# Designing an antibody Fv against a DUF3310 domain-containing protein

Target, a DUF3310 domain-containing protein: MNHPVYKPKHYAKGPIECIDAVDVAISDLSGTEAHYTASAIQYLWRWKAKGGAEDLRKARWYIDRLIEKVDRR

Starting Fv, numbered sequentially along each chain: VH: EVQLQESGPSLVKPSQTLSLTCSVTGDSVIAFYWSWIRKFPGNKLEYMGYIFDDGDTNYHPSLKSRISITRDTSKNQYYLQLNSVTTEDTATYYCASAGLEVWGAGTTVTVSS VL: DIVLTQSPATLSVTPGDSVSLSCRASQSVSRTLHWYQQKSHESPRLLIKYISDRQSGIPSRFSGSGSGTDFTLSINSVETEDFGMYFCQQRHNGQLTFGGGTKLEIK

Predicted starting complex, target first:
Amino acid sequence: MNHPVYKPKHYAKGPIECIDAVDVAISDLSGTEAHYTASAIQYLWRWKAKGGAEDLRKARWYIDRLIEKVDRR
Amino acid sequence: EVQLQESGPSLVKPSQTLSLTCSVTGDSVIAFYWSWIRKFPGNKLEYMGYIFDDGDTNYHPSLKSRISITRDTSKNQYYLQLNSVTTEDTATYYCASAGLEVWGAGTTVTVSS
Amino acid sequence: DIVLTQSPATLSVTPGDSVSLSCRASQSVSRTLHWYQQKSHESPRLLIKYISDRQSGIPSRFSGSGSGTDFTLSINSVETEDFGMYFCQQRHNGQLTFGGGTKLEIK
Repeated sequence: MNHPVYKPKHYAKGPIECIDAVDVAISDLSGTEAHYTASAIQYLWRWKAKGGAEDLRKARWYIDRLIEKVDRR
Repeated sequence: EVQLQESGPSLVKPSQTLSLTCSVTGDSVIAFYWSWIRKFPGNKLEYMGYIFDDGDTNYHPSLKSRISITRDTSKNQYYLQLNSVTTEDTATYYCASAGLEVWGAGTTVTVSS
Repeated sequence: DIVLTQSPATLSVTPGDSVSLSCRASQSVSRTLHWYQQKSHESPRLLIKYISDRQSGIPSRFSGSGSGTDFTLSINSVETEDFGMYFCQQRHNGQLTFGGGTKLEIK
């Protein structure tokens, strides 16, 4: 019985790391919008290798905060 | 804007623990990771490690046995501890934001008898 | 681990000169090669990231170029405020390393 394909704890072998993705994503954002976007991306980047579902819940929390700010505009 | 300021003793004796504080003011502190970097006499810079939003850390392999980076989010403070110091740990110590865009002013620590 | 070798260690010039500072990596690096300036009694300041992307507020006389293992910071018409230390920095597999620095000083 084959076990599921196991990937390394992180995908940092390539030319793009989480901080690079964050930098691009928030380049036109500021303040709390930049903060919440960066946090959501960081938790999504690592969840499988580190925090599992708890990281997904944290990412969701930040996305919900972003939605609340956008909806109030 | 984020502003960073290091504080701690300027002189530490060999074999003791070096303890520094990074105080962060401004927005977006909790969402990013925070790094410690040091500059040796002779202008060599060394990245020491970082702490992430949830307390997770990543350390330079050569320091892993001696270094601890911790945080107190209620105070917006980040801490560096370096155990068992020698004269080779004499350096100017900086904290910096994610991506090293914003740096503190630096604090010089001399390890000497 | 990737070693960044900067040359020359010291570059003595007169204001108005154009200069190039070299950063050579021990193995090929991705676009995550950045340049910092550190003047006396100041902390490092990010000048250029991703090889050639000049940061906000950085004068257009600064430019970056290169690929693979060879990277260059160019300063066209050096001004007196430009004297100080210059460092390259790379990030690979979560490990950050800095070059040894080039001191740009007045002749």

All the structures and outcomes here came from computation, and none from experiment.

## The heavy-chain loops and the target's helices

We began with three heavy-chain mutations: A to F at position 31, F to W at 52, and D to G at 53. A31 had no lasting contact, F52 lay against target Q42, and D53 hydrogen-bonded to target Y43. According to the prediction, these made the binder far better at holding the target, and this became the running best. The pose shifted, with F31 meeting target H35 and Y36, and W52 covering target C18, I19, V22 and Q42. The larger rings plausibly buried enough surface to outweigh D53's lost bond, though we could not divide the credit.

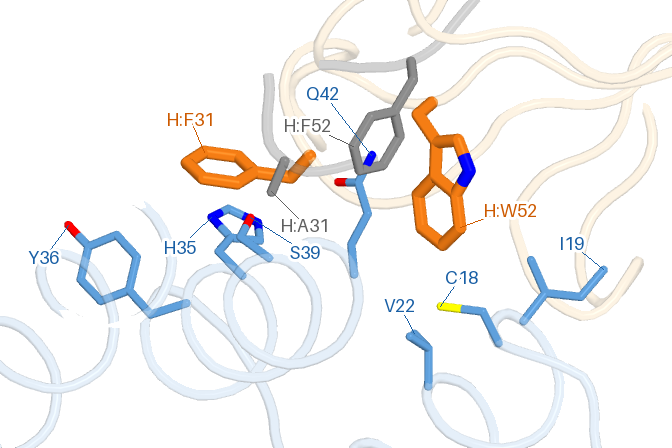
Heavy-chain F to W at 52 and A to F at 31 near target I19, Q42, H35 and Y36, with old side chains gray, new ones orange and target residues blue. These views use one predicted model apiece and draw its polar contacts as dashes; the text follows the consensus of the predictions, so the two can differ.

Round two tried F to L at heavy-chain position 31 and G to A at light-chain 94. F31 had rested on target H35 and Y36, and G94's backbone had bonded to target E17. Predicted affinity was severely compromised. No reliable pose emerged, so we had no contacts to explain the loss.

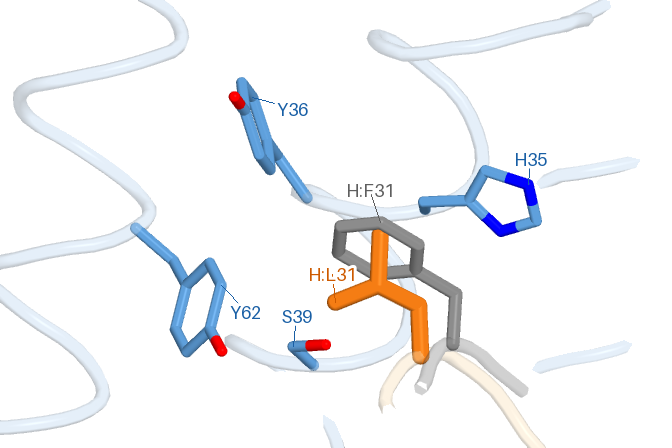
Heavy-chain F to L at 31, with target H35 and Y36.

Next came G to A at heavy-chain position 99 and E to A at heavy-chain 101. G99 had only grazed target D23, and E101 had no persistent contact. When evaluated, this binder was predicted to bind more strongly than the running best, and replaced it. A99 now sat against D23, while A101 stayed out of contact. A methyl group may have filled a small gap, and removing an acid may have suited this acidic stretch of the target.

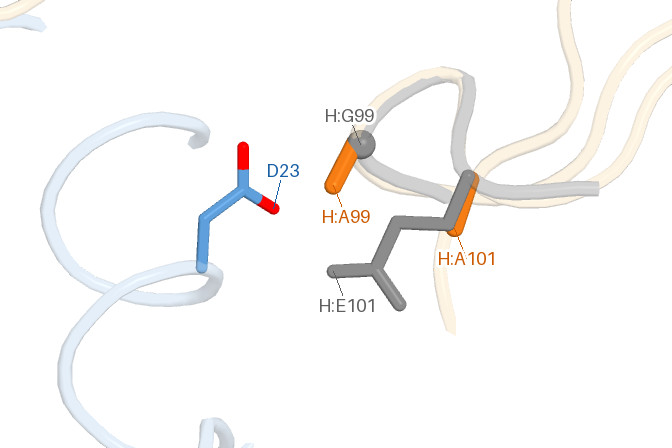
Heavy-chain G to A at 99 and E to A at 101, with target D23.

## Around target H35 and Y36

Round four combined F to W at heavy-chain position 31 with light-chain G to I at 94 and Q to E at 95. F31 had touched target H35 and Y36, G94 had bonded to target E17, and Q95 had brushed target H3 and E17. As a result of these mutations, computed affinity decreased. In a shifted pose, W31 met target G31, T32 and H35 but left Y36, I94 touched E17 without the backbone bond, and E95 made no lasting contact. Tryptophan may have been too bulky to sit as phenylalanine had.

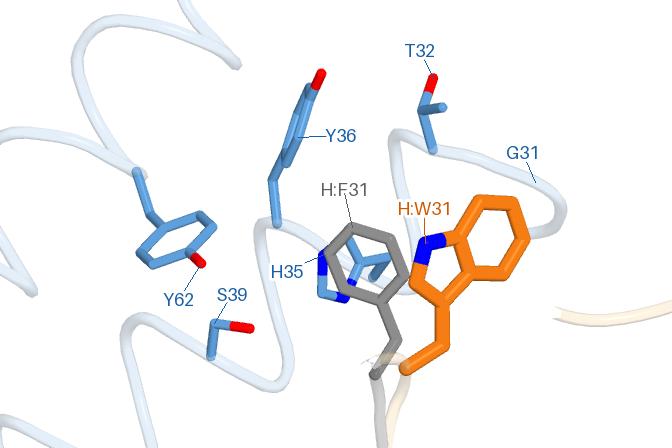
Heavy-chain F to W at 31, with target G31, T32, H35 and Y36.

We then had heavy-chain D to L at position 27 and F to D at 31. D27 had hydrogen-bonded to target H35, which F31 touched along with Y36. This binder was expected to bind much less avidly than the running best. The pose moved, L27 merely leaned on H35, and D31 bonded to target S39 and Y62. Those polar contacts apparently could not replace the ring and the bond to H35.

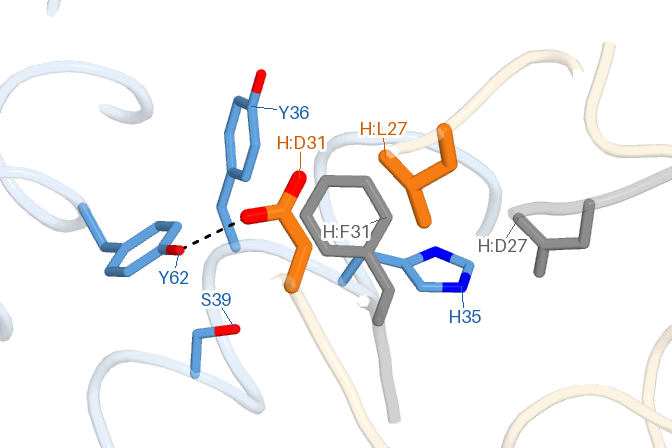
Heavy-chain F to D at 31 and D to L at 27, with target H35, Y36, S39 and Y62.

Round six made heavy-chain F to H at position 31 and Y to W at 50. F31 had lain on target H35 and Y36, and Y50 on target I19. The prediction made this binder far worse at holding the target, and gave no dependable pose. A more polar ring at 31 or crowding at 50 might have been responsible.

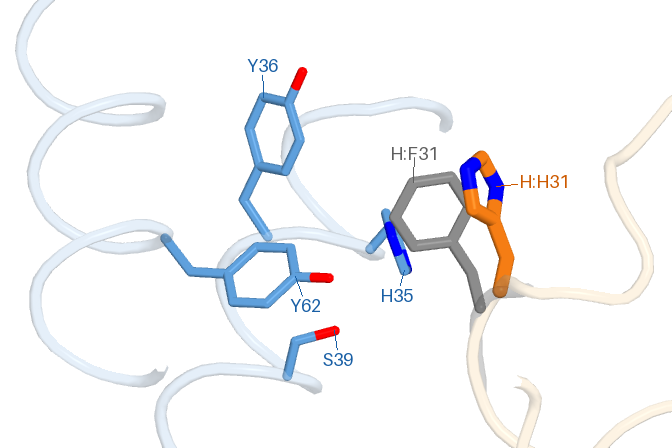
Heavy-chain F to H at 31, with target H35 and Y36.

## The light chain and the acidic patch

Round seven paired F to L at heavy-chain position 31 with R to N at light-chain 91. F31 had covered target H35 and Y36, while R91 had touched target I19 and formed salt bridges with D20 and D23. Modelled affinity was badly compromised, and the pose was uncertain. Short, neutral asparagine could not supply salt bridges, but the ring at 31 had gone too.

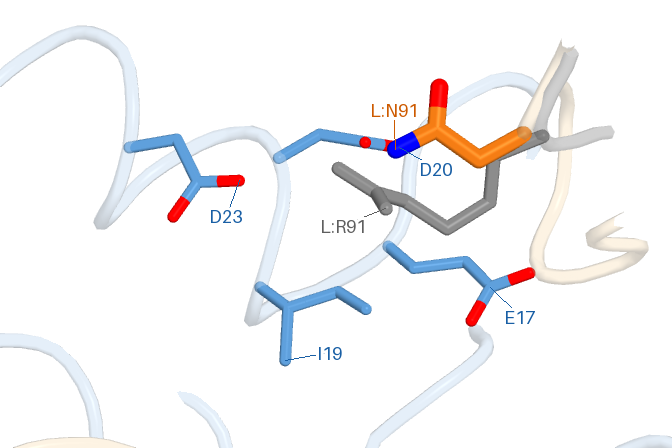
Light-chain R to N at 91, laid onto the earlier design's pose, with target E17, I19, D20 and D23.

The same positions changed again, with heavy-chain F to Q at 31 and light-chain R to M at 91, replacing the ring on target H35 and Y36 and the charge beside target D20 and D23. On evaluation, predicted binding was far weaker than for the running best. No trustworthy pose was found. Methionine offered length without charge, which may have mattered among these acids.

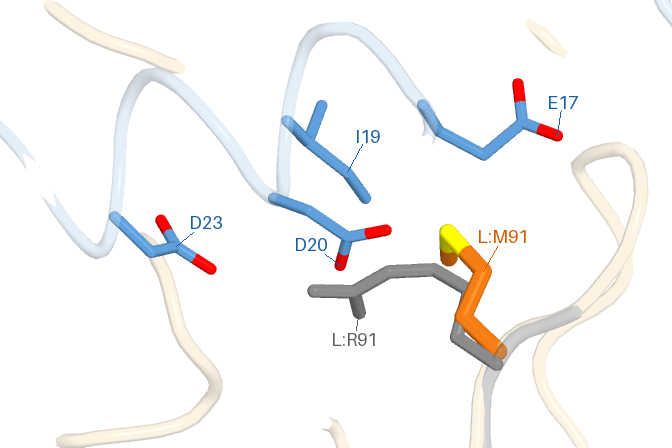
Light-chain R to M at 91, with target E17, I19, D20 and D23.

## Charged residues on both sides of the site

Round nine brought heavy-chain F to L at position 32 and D to Y at 56, plus light-chain H to Y at 92. F32 had nestled among target I26, A34, H35 and A38. D56 had hydrogen-bonded to target H10 and Y11 and paired with R46 and K50, while H92 had no regular partner. With these mutations, computed affinity fell sharply. The pose shifted, L32 kept its neighbors, Y56 moved to target H3, P4 and V5, and Y92 met target P15. Losing D56's polar network seemed the likeliest cost.

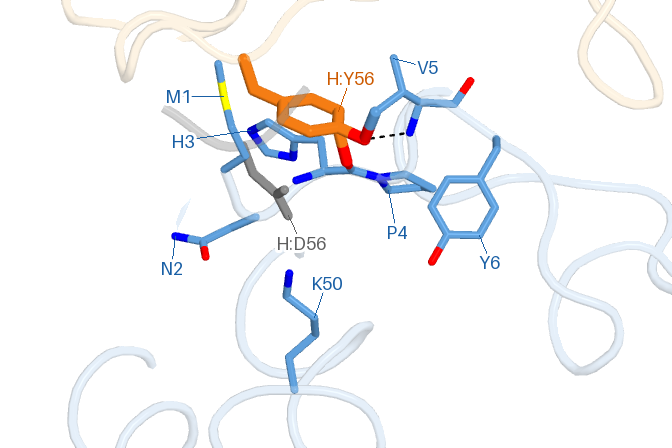
Heavy-chain D to Y at 56, with target H3, P4, V5 and K50.

Then came A to K at heavy-chain position 99, with light-chain R to I at 91 and G to R at 94. A99 had touched target D23, R91 had engaged target I19, D20 and D23, and G94 had bonded to target E17. The resulting binder was expected to bind less avidly than the running best. In an altered pose, K99 touched D23, I91 touched E17 and I19, and R94 kept the backbone bond. Neither new charge formed a salt bridge, so R91's pairing apparently went unreplaced.

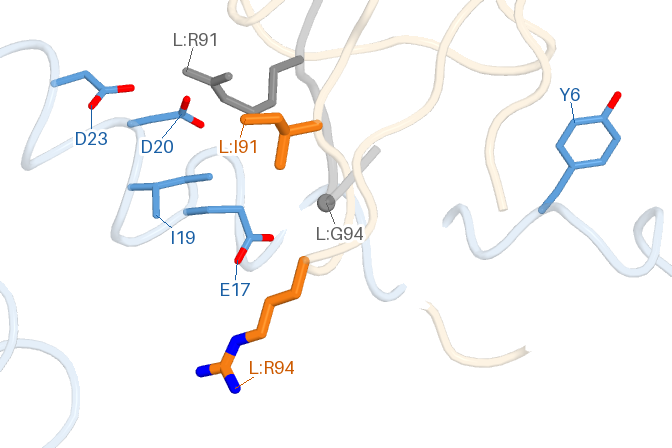
Light-chain R to I at 91 and G to R at 94, with target E17, I19, D20 and D23.

## Along the helix bearing target I19 and D23

Round eleven tried A to Y at heavy-chain position 99 and Q to T at light-chain 95. A99 had sat on target D23, and Q95 had skimmed target H3 and E17. According to the prediction, the binder became worse at holding the target. T95 still grazed E17, and Y99 spread over target V22, D23 and I26. However, heavy-chain Y33 lost its packing on D23, as did heavy-chain W52 on V22 and light-chain Y50 on V24, so the large ring probably displaced its neighbors.

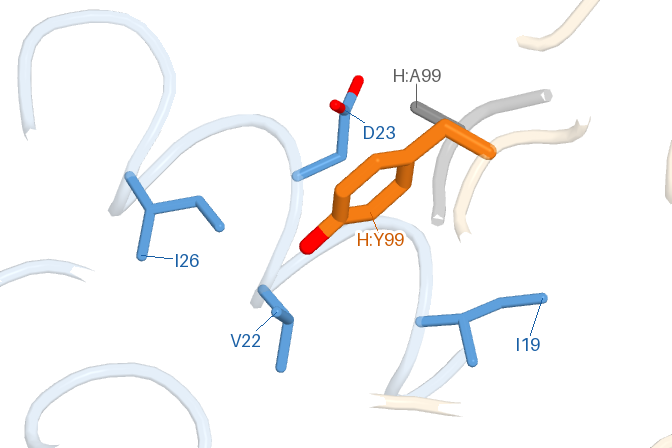
Heavy-chain A to Y at 99, with target V22, D23 and I26.

Next were F to H at heavy-chain position 31 and Y to I at light-chain 50. F31 had contacted target H35 and Y36, and Y50 target V24. Predicted affinity was heavily compromised. The pose moved, and I50 still reached V24, but H31 kept only H35, and heavy-chain D27 lost its bond to that residue. This suggested a loosened grip around H35 and Y36.

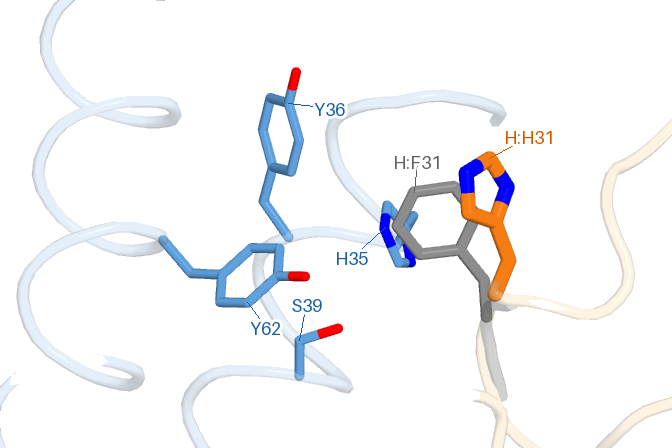
Heavy-chain F to H at 31, with target H35 and Y36.

Round thirteen joined A to T at heavy-chain position 98 with R to P at light-chain 91. A98 had no stable contact, whereas R91 had engaged target I19, D20 and D23. Once evaluated, this binder was predicted to bind far more weakly than the running best. It had no credible pose. Proline removed the charge and may also have distorted the loop.

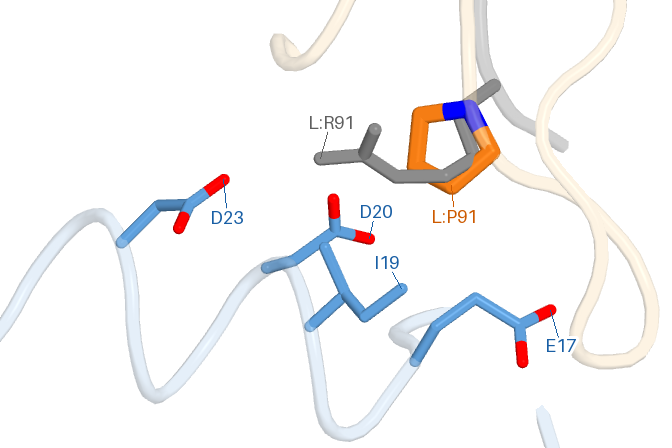
Light-chain R to P at 91, with target E17, I19, D20 and D23.

## Heavy-chain CDR2 and its neighbors

Round fourteen made heavy-chain Y to G at position 50, W to F at 52, and D to T at 56. Y50 had touched target I19, and W52 had hydrogen-bonded to target Y11 while covering C18, I19, V22 and Q42. D56 had bound target H10, Y11, R46 and K50. As a result of these mutations, modelled affinity dropped steeply. No pose could be trusted, perhaps because aromatic surface and charge pairing were removed together.

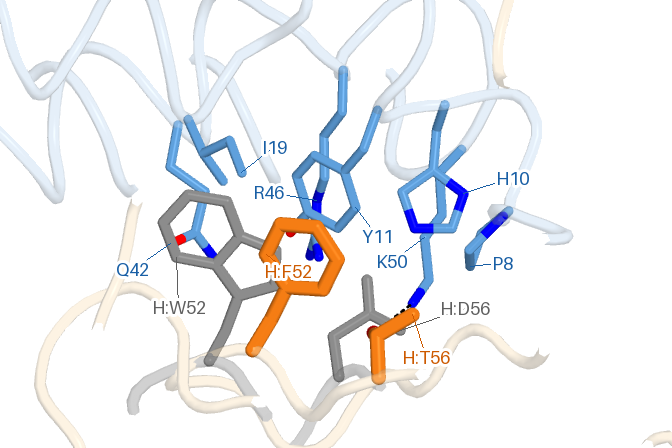
Heavy-chain D to T at 56 and W to F at 52, with target H10, Y11, I19, Q42, R46 and K50.

We then saw heavy-chain F to E at position 31 and A to H at 99. F31 had rested against target H35 and Y36, and A99 against target D23. This binder was expected to bind far less avidly than the running best. With no convincing pose, we could only suspect the lost ring at 31 or added bulk at 99.

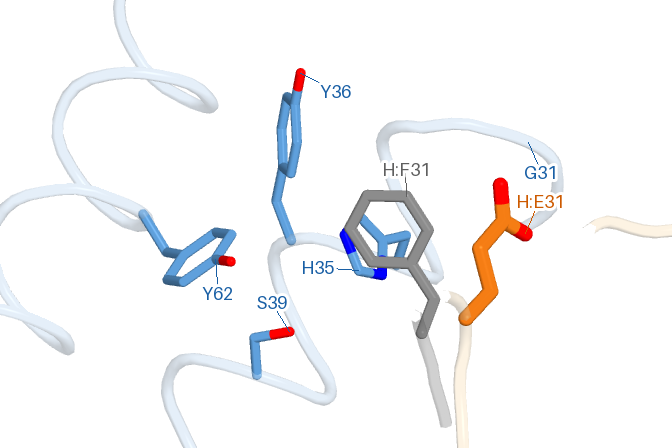
Heavy-chain F to E at 31, with target H35 and Y36.

Round sixteen combined N to L at heavy-chain position 58 with L to A at light-chain 96. N58 had touched target P8, and L96 had no enduring contact. The prediction made this binder better at holding the target, and it became the running best. L58 stayed on P8, plausibly a better nonpolar match, while A96 remained out of contact. As the pose shifted, light-chain S30 bonded to target P15's backbone and light-chain Y50 to target D20. Heavy-chain W52 lost its hydrogen bond to Y11, and light-chain R91 its salt bridge to D23. Either mutation could have driven the gain.

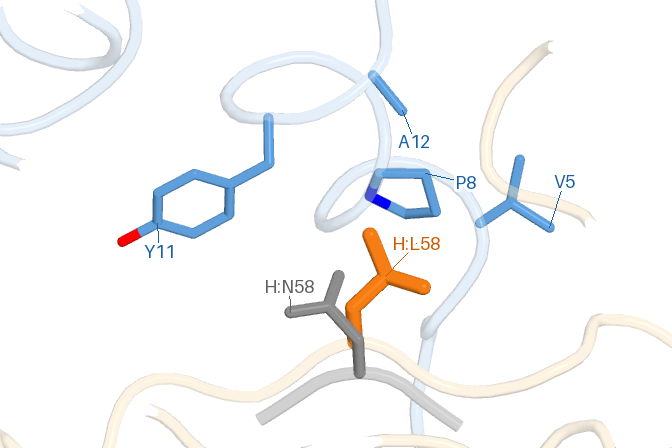
Heavy-chain N to L at 58, with target V5, P8, Y11 and A12.

## What this target wants

The best design overall carried the mutations of rounds one, three and sixteen. It was predicted to bind far better than the start, with moderate confidence in its interface.

Its sequence: VH: EVQLQESGPSLVKPSQTLSLTCSVTGDSVIFFYWSWIRKFPGNKLEYMGYIWGDGDTLYHPSLKSRISITRDTSKNQYYLQLNSVTTEDTATYYCASAALAVWGAGTTVTVSS VL: DIVLTQSPATLSVTPGDSVSLSCRASQSVSRTLHWYQQKSHESPRLLIKYISDRQSGIPSRFSGSGSGTDFTLSINSVETEDFGMYFCQQRHNGQATFGGGTKLEIK

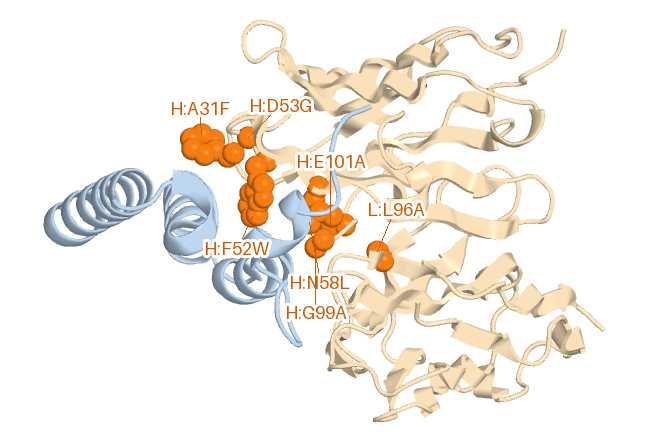
The whole final complex, with the target pale blue, the binder pale orange and side chains that differ from the start as orange spheres.

The predictions favored heavy-chain aromatics on the target's helices: F31 on H35 and Y36, F32 around A34 and A38, Y33 and Y50 on I19, and W52 across C18, I19, V22 and Q42. They also favored small A99 against target D23 and nonpolar L58 against target P8.

Around that core, the favored design matched charges and hydrogen bonds. Heavy-chain D54 and D56 faced the target's basic R46 and K50, and heavy-chain D27 bonded to target H35. Light-chain R91, Y50 and the G94 backbone served the acidic patch at target E17 and D20.

The predictions argued against replacing heavy-chain F31, enlarging heavy-chain A99, or removing the charge of heavy-chain D56 or light-chain R91. Because every round changed several residues, those warnings rested on recurring patterns and not on isolated tests.